The target is a HIT family protein from Spiroplasma.

Target sequence: MQEKADCLFCQIIKDNRDLIYQDENTAAFLDIFPVEKAHILVVPKNHSDTWIETSETDICATNITAQKIAKKLLTIFSNQIKGFNIIINNGKAANQMVFHFHIHVIPKFNVDQGFQVKHIKNENEIKNLSETRKLLQENLNRKE

Starting binder: SDMFNRIYKAFYKAHRRLDDAREAASSAEDKEKIKELAKELVELAKKFQELQKKDQELEANGEEITEEMKEELEELLEEVLDLIEKLLELLQ

Co-folded model of the target and the binder:
């Protein structure tokens, strides 16, 4: 198991007192700054700082565990959960605070409660869609 | 960044001690004190989230954290550590 000594999430996994789920490769525990009841963090046991740097194996295992947990939440809370916000924050500018890859599983009980999404639409990018599409078409599928 | 991680770890310890105190509490007086400390923890968490938002805005603008923000972060860390001590006193 890859761990980092000064990583809080590695410590939570290691002492396992607060884990609500674990298997060989993944663990889950509650967010201590929850936006909703059952705001859960799902992590690989192996330490990687960010989603972009995490191995495909760990990304897949962690996402499978997140889905398994969300399915269990639907059973536990019956018809109370109306949806989920499943969020990966990659980097400080995108609200990542602890640099151990994790997936947020946030139940949505009511539209005006819990996780709220506020977007400021970029009107210039609406106008520039064709230019952006062309740039990305030319580069994302290009062989390196 | 390092100070934010230290404060986050302190909040984790405070939540852990709060859970311990709730489990150990037997008197109505202790349970009421625990409710007061839980409210204090929530207020400190709001301060931390505001500082995180400011730090995120500064980074987006290519700016560094101010001396005033460093002082606010240091004060916040001390407040969380003091809360941990109050919770430990209930566990005696």
């Amino acid at each position: 198991m890859q761990e980092k000594a000064d990583c809080l999430f590695c410590q939570i996994i290691k002492d396992n007192r607060d884990l609500i789920y674990q298997d060989e490769n993944t663990a889950a525990f509650l967010d201590i700054f929850p936006v909703e009841k059952a705001h859960i963090l799902v992590v690989p046991k192996n330490h990687s700082d960010t989603w972009i740097e995490t191995s495909e194996t760990d990304i897949c295992a962690t996402n499978i565990t997140a889905q398994k947990i969300a399915k269990k939440l639907l059973t536990i809370f019956s018809n109370q959960i109306k949806g989920f916000n499943i969020i990966i924050n990659n980097g400080k500018a995108a609200n990542q605070m602890v640099f151990h890859f994790h997936i947020h599983v946030i139940p949505k009980f009511n539209v005006d409660q819990g996780f709220q999404v506020k977007h400021i639409k970029n009107e210039n990018e609406i106008k520039n869609l064709s230019e952006t599409r062309k740039l990305l078409q030319e580069n994302l599928n290009r062989k390196e | 960044s390092d100070m934010f991680n230290r404060i986050y770890k302190a909040f984790y310890k405070a939540h852990r001690r709060l859970d311990d105190a709730r489990e150990a509490a037997s008197s109505a007086e202790d349970k009421e004190k625990i409710k007061e400390l839980a409210k204090e923890l929530v207020e400190l968490a709001k301060k931390f989230q505001e500082l995180q938002k400011k730090d995120q805005e500064l980074e987006a603008n290519g700016e560094e954290i101010t001396e005033e923000m460093k002082e606010e972060l240091e004060e916040l860390l001390e407040e969380v550590l003091d809360l941990i001590e109050k919770l430990l006193e209930l566990l005696q």

All structures and binding outcomes here are computed predictions, not measurements.

Q: In the binder's second helix, Gln49 grazes target Phe33 and Gln52 rests on target Met97. Are Gln49 to Val and Gln52 to Phe likely to reinforce the interaction?

A: Yes, it is likely reinforced, and this design becomes the template. Val49 still only grazes Phe33, but Phe52 spreads across target Lys92, Asn95 and Met97. The ring probably buries more surface, though neither substitution is tested alone.

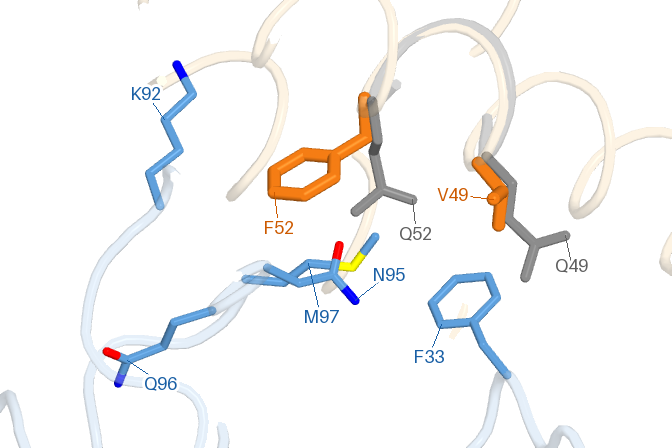
Gln52 to Phe and Gln49 to Val, with old side chains gray, new ones orange, and target residues, including Phe33, Lys92, Asn95 and Met97, blue. The close-ups each come from a single predicted structure, whose polar contacts are dashed; only those that persist from model to model count as bonds in the text.

Q: Binder Phe11 (first helix) and Ala45 (second) touch target Phe33, while Gln56 hydrogen-bonds to target Asn95 and the Lys92 backbone. How do Phe11 to Leu, Ala45 to Ser and Gln56 to Ala look for binding?

A: Promising: predicted binding improves, giving a new template. Leu11 and Ser45 stay against Phe33, Ala56 packs against Lys92, and binder Val49 now meets Phe33 and Met97. Closer packing may outweigh the lost hydrogen bonds.

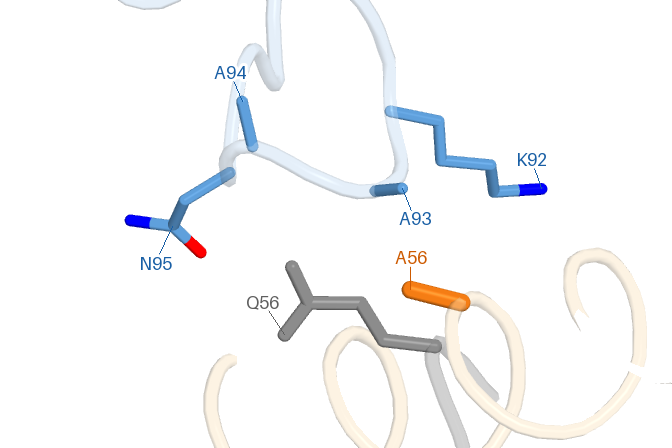
Gln56 to Ala beside target Lys92, Ala93, Ala94 and Asn95.

Q: Binder Arg16 forms salt bridges with target Asp15 and Asp18, close to the like-charged target Arg17. Glu59 pairs with target Lys92, and Lys54 has no steady partner. Does a design with Arg16 to Gln, Lys54 to Glu and Glu59 to Asp outperform the template?

A: No, predicted performance is on par, so the template stays. Gln16 hydrogen-bonds to Arg17 and Asp18, Asp59 merely touches Lys92, and Glu54 remains unengaged. Relief from repulsion may offset the lost salt bridges.

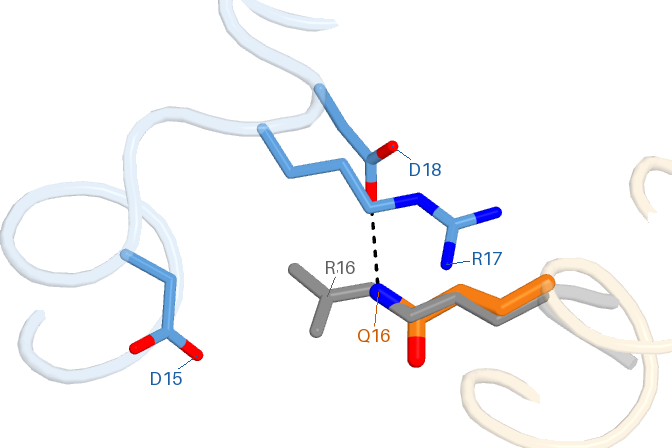
Arg16 to Gln near target Asp15, Arg17 and Asp18.

Q: In the binder's first helix, Tyr12 lies against target Leu8, Ile12 and Ile32 and hydrogen-bonds to target Asp18. His15 touches Ile32, and Arg16 also reaches Asp18. Are Tyr12 to Phe, His15 to Leu and Arg16 to Asn neutral together?

A: No, they are predicted to be highly detrimental. Phe12 and Leu15 retain the packing, but Phe12 lacks the hydroxyl and Asn16 hardly reaches Arg17 or Asp18. Losing both polar links to Asp18 is a plausible cause.

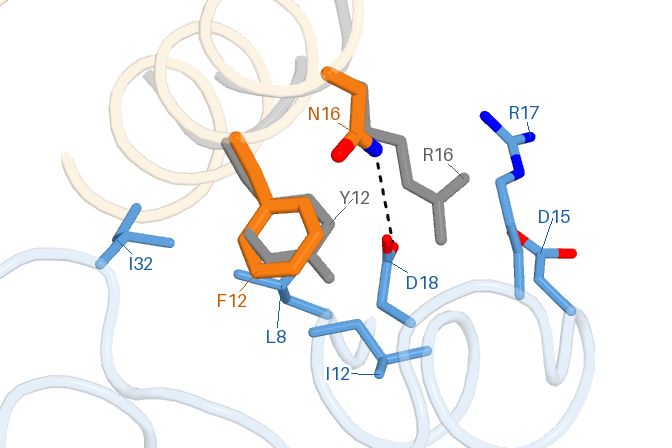
Tyr12 to Phe and Arg16 to Asn near target Leu8, Ile12, Arg17, Asp18 and Ile32.

Q: Binder Asp19 brushes target Arg17, Ser45 touches target Phe33, and Asp55 pairs with target Lys92. Do Asp19 to Glu, Ser45 to Asn and Asp55 to Glu impair binding?

A: Yes, modelled binding is impaired. Asn45 adds a hydrogen bond to the target's Ile32 backbone and Glu55 keeps the salt bridge, but Glu19 approaches target Asp18. Repulsion between these acids may outweigh the gain.

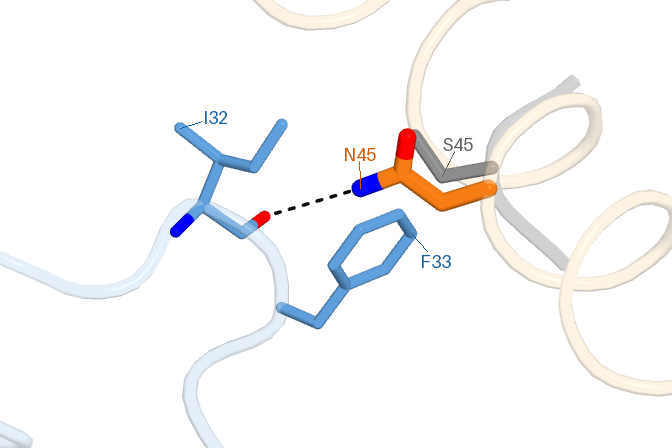
Ser45 to Asn beside target Ile32 and Phe33.

Q: Binder Leu11 meets target Phe33, Tyr12 spans the target's Leu8, Ile12, Ile32 and Asp18, and Asp55 pairs with target Lys92. Are Leu11 to Val, Tyr12 to Val and Asp55 to Tyr likely to reinforce the interaction?

A: No, it is likely to be severely undermined. Val11 touches Ile32 and Phe33, and Tyr55 replaces the salt bridge with a hydrogen bond. Val12 reaches only Ile32, probably leaving the hydrophobic patch poorly covered and Asp18 short of a partner.

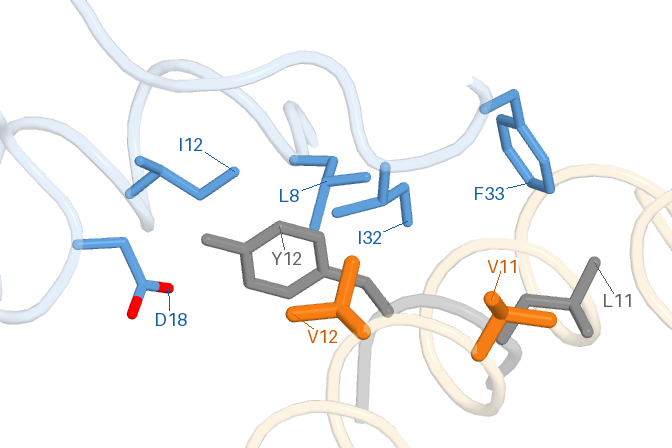
Tyr12 to Val and Leu11 to Val near target Leu8, Ile12, Asp18, Ile32 and Phe33.

Q: In the binder's second helix, Glu43 makes no lasting contact and Phe48 leans on target Phe33. How do Glu43 to Ala and Phe48 to Tyr look?

A: Unremarkable, with predicted binding unchanged. Ala43 stays clear of the target and Tyr48 keeps a ring against Phe33, apparently with room for the hydroxyl.

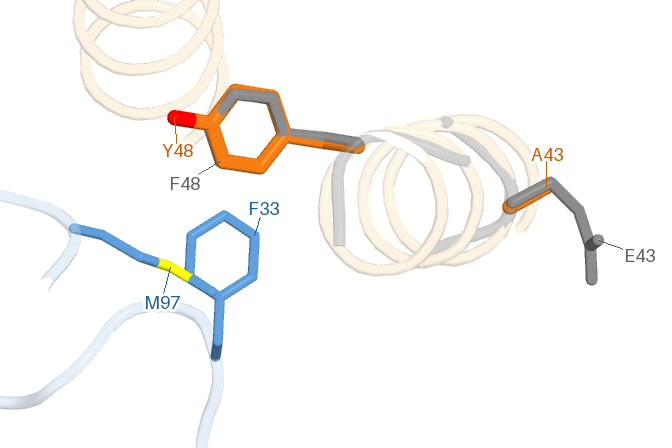
Phe48 to Tyr and Glu43 to Ala, with target Phe33 and Met97.

Q: Binder Leu11 rests on target Phe33, and Tyr12 links the target's hydrophobic patch to its Asp18. Does a design with Leu11 to Tyr and Tyr12 to Trp outperform the template?

A: No, it is predicted to underperform by a wide margin. Tyr11 touches Ile32 and Phe33, while Trp12 keeps the Asp18 hydrogen bond and also reaches target Phe29. Binder Val49 loses target Met97, so the bulkier pair may shift the fit, but the contacts do not clearly explain so large a drop.

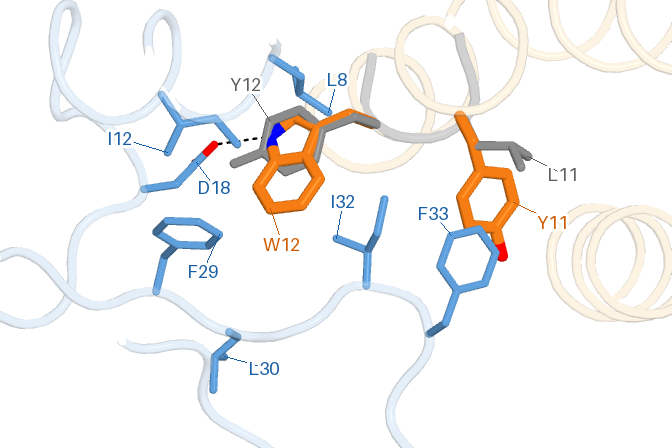
Tyr12 to Trp and Leu11 to Tyr near target Leu8, Asp18, Phe29, Ile32 and Phe33.

Q: Binder Arg16 pairs with target Asp15 and Asp18, and Glu59 with target Lys92. Are Arg16 to Gln and Glu59 to Asp neutral without the substitution at 54?

A: Yes, they are computed to be neutral. Gln16 again hydrogen-bonds to target Arg17 and Asp18, and Asp59 touches Lys92. These salt bridges seem replaceable.

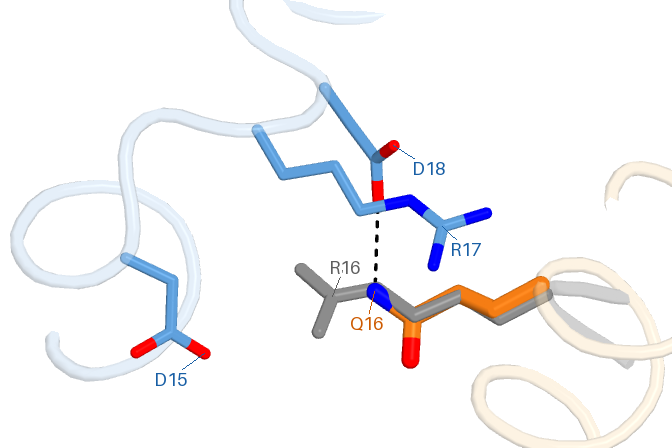
Arg16 to Gln with target Asp15, Arg17 and Asp18.

Q: Neither Arg22, in the binder's first helix, nor Glu71, in its third, steadily touches the target. Do Arg22 to Gln and Glu71 to Arg impair binding?

A: No, predicted binding is left intact. Neither new residue engages the target, which probably explains why their charges matter little.

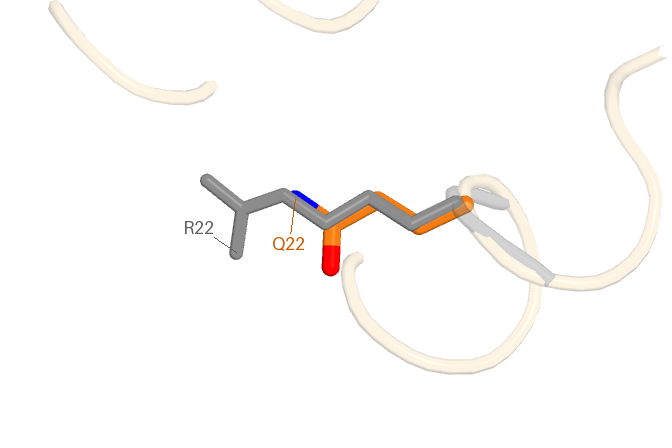
Arg22 to Gln, with no target residue near enough to draw.

Q: In the binder's second helix, Glu29 has no steady target partner and Phe48 touches target Phe33. Are Glu29 to Gly and Phe48 to Tyr likely to reinforce the interaction?

A: No, it is likely left as is. Gly29 stays off the interface and Tyr48 still meets Phe33, suggesting again that either ring serves.

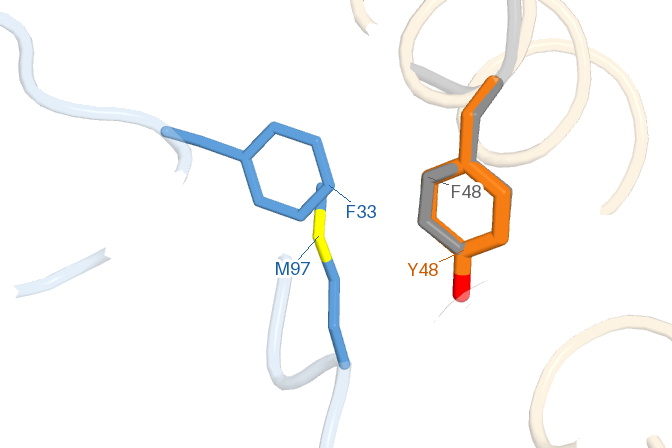
Phe48 to Tyr near target Phe33 and Met97.

Q: Binder Phe48 contacts target Phe33, and Phe52 covers target Lys92, Asn95 and Met97. How do Phe48 to Met and Phe52 to Thr look?

A: Poor; modelled binding deteriorates. Met48 retains Phe33, but Thr52 reaches only Met97, while binder Val49 and Ala56 lose their hold on Met97 and Lys92, respectively. Removing both rings probably loosens this helix's packing.

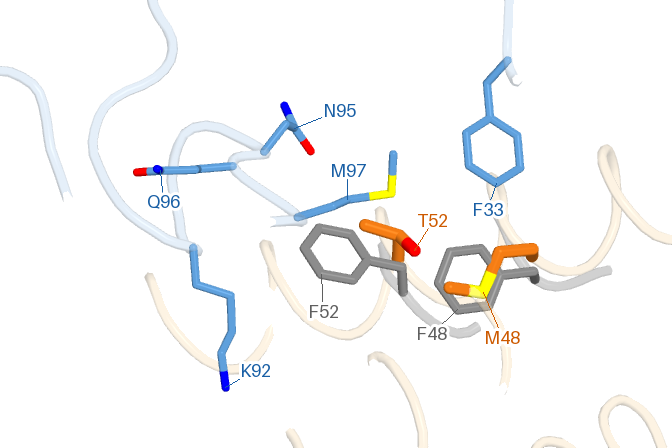
Phe52 to Thr and Phe48 to Met near target Phe33, Lys92, Asn95 and Met97.

Q: Binder Glu36 lacks a steady contact, while Glu59 pairs with target Lys92. Does a design with Glu36 to Ala and Glu59 to Asp outperform the template?

A: No, the prediction puts them level. Ala36 is unengaged, and this time Asp59 forms the salt bridge. Asp fares similarly with or without it, so the bridge probably contributes little.

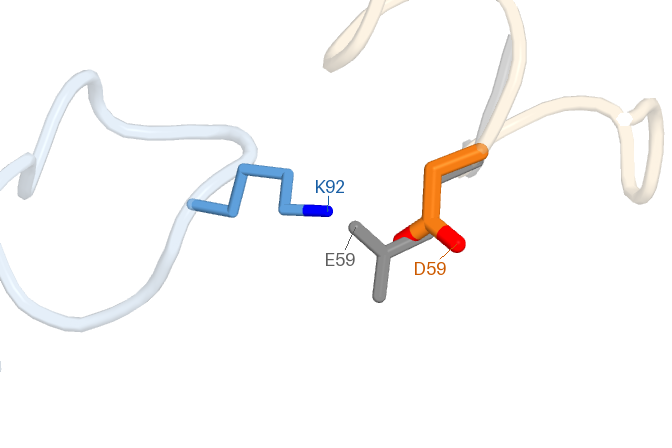
Glu59 to Asp beside target Lys92.

Q: Early in the binder's first helix, Asn5 skims target Met97, while Asp55 pairs with target Lys92. Are Asn5 to His and Asp55 to Asn neutral?

A: Yes, neutral in the prediction. His5 touches target Cys7 and hydrogen-bonds to the target's Leu8 backbone, while Asn55 nearly loses Lys92. A gain and a loss may cancel, or both may be minor.

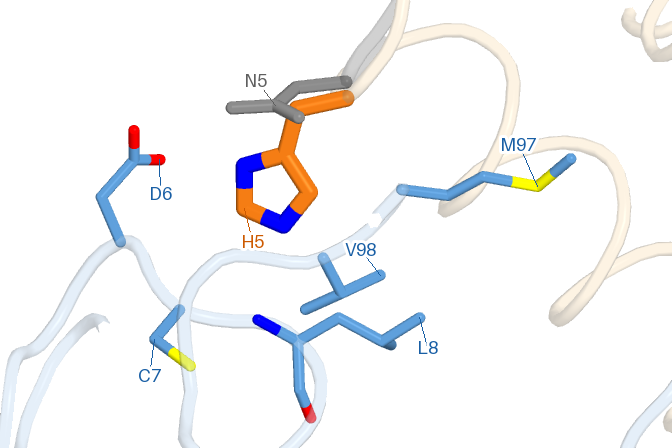
Asn5 to His near target Cys7, Leu8 and Met97.

Q: Binder Asp20 forms a salt bridge with target Arg17, and Ala56 sits against target Lys92. Do Asp20 to Glu and Ala56 to Asp impair binding?

A: Yes, predicted binding is greatly impaired. Glu20 loses the bridge, Asp56 only skims target Lys92, Ala93 and Asn95, and binder Val49 leaves target Met97. Either the broken ion pair or a charge intruding on close packing could be responsible.

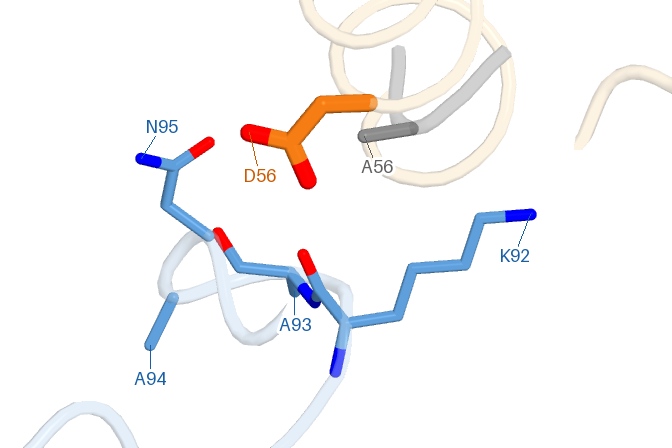
Ala56 to Asp beside target Lys92, Ala93 and Asn95.

Q: Binder Arg16 pairs with target Asp15 and Asp18, Phe48 touches target Phe33, and Ala56 touches target Lys92. Are Arg16 to Gln, Phe48 to Met and Ala56 to Pro likely to reinforce the interaction?

A: No, it is likely undermined. Gln16 makes its earlier hydrogen bonds and Met48 reaches Phe33 and target Met97, but Pro56 has no steady contact and binder Val49 loses Met97. Since Gln16 is tolerated in other designs, helix distortion by proline or the missing ring at 48 is more suspect.

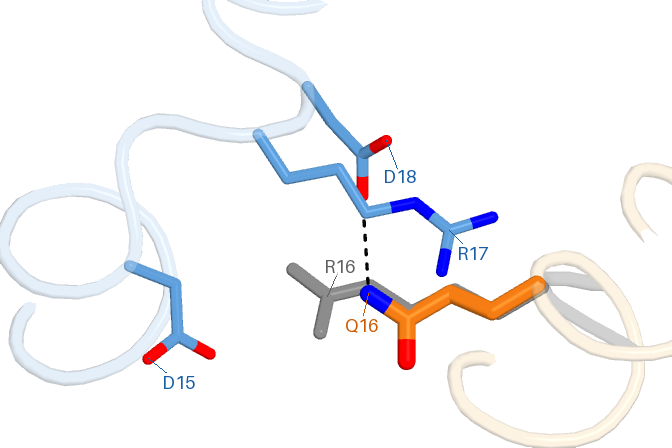
Arg16 to Gln beside target Asp15, Arg17 and Asp18.

The best design is the second, which carries Phe11 to Leu, Ala45 to Ser, Gln49 to Val, Gln52 to Phe and Gln56 to Ala. It is predicted to bind far better than the starting binder, with a confidently modelled interface.

Final binder: SDMFNRIYKALYKAHRRLDDAREAASSAEDKEKIKELAKELVELSKKFVELFKKDAELEANGEEITEEMKEELEELLEEVLDLIEKLLELLQ

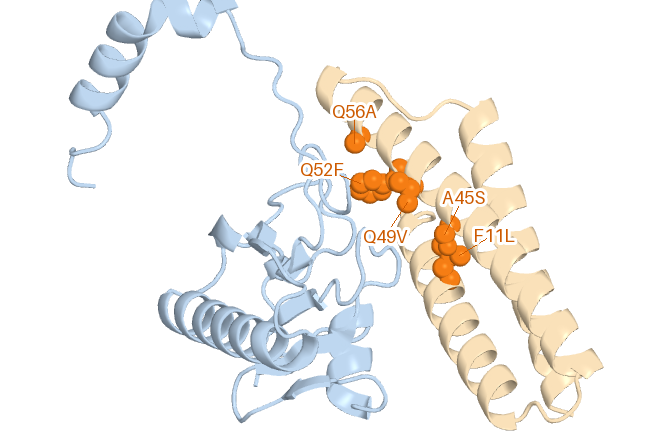
The final complex, with the target pale blue, the binder pale orange and the substituted side chains as orange spheres.

The predictions favor close, largely nonpolar cover for the target's Leu8, Ile32, Phe33 and Met97. The binder supplies it through Tyr8, Leu11, Tyr12, His15 and Val49, a small Ser45, Phe or Tyr at 48, and a broad ring at 52. Small Ala56 suits the approach to target Lys92.

Among polar contacts, they favor binder Tyr12 and either Arg or Gln at 16 for target Asp18, and keeping binder Asp20 for target Arg17. Binder Asp55 and Glu59 complement Lys92, though each salt bridge appears replaceable.

They argue against Phe, Val or Trp at binder position 12, Glu at 19 or 20, Met at 48, Thr at 52, and Asp or Pro at 56. Each appears only alongside other substitutions, so its individual cost remains uncertain.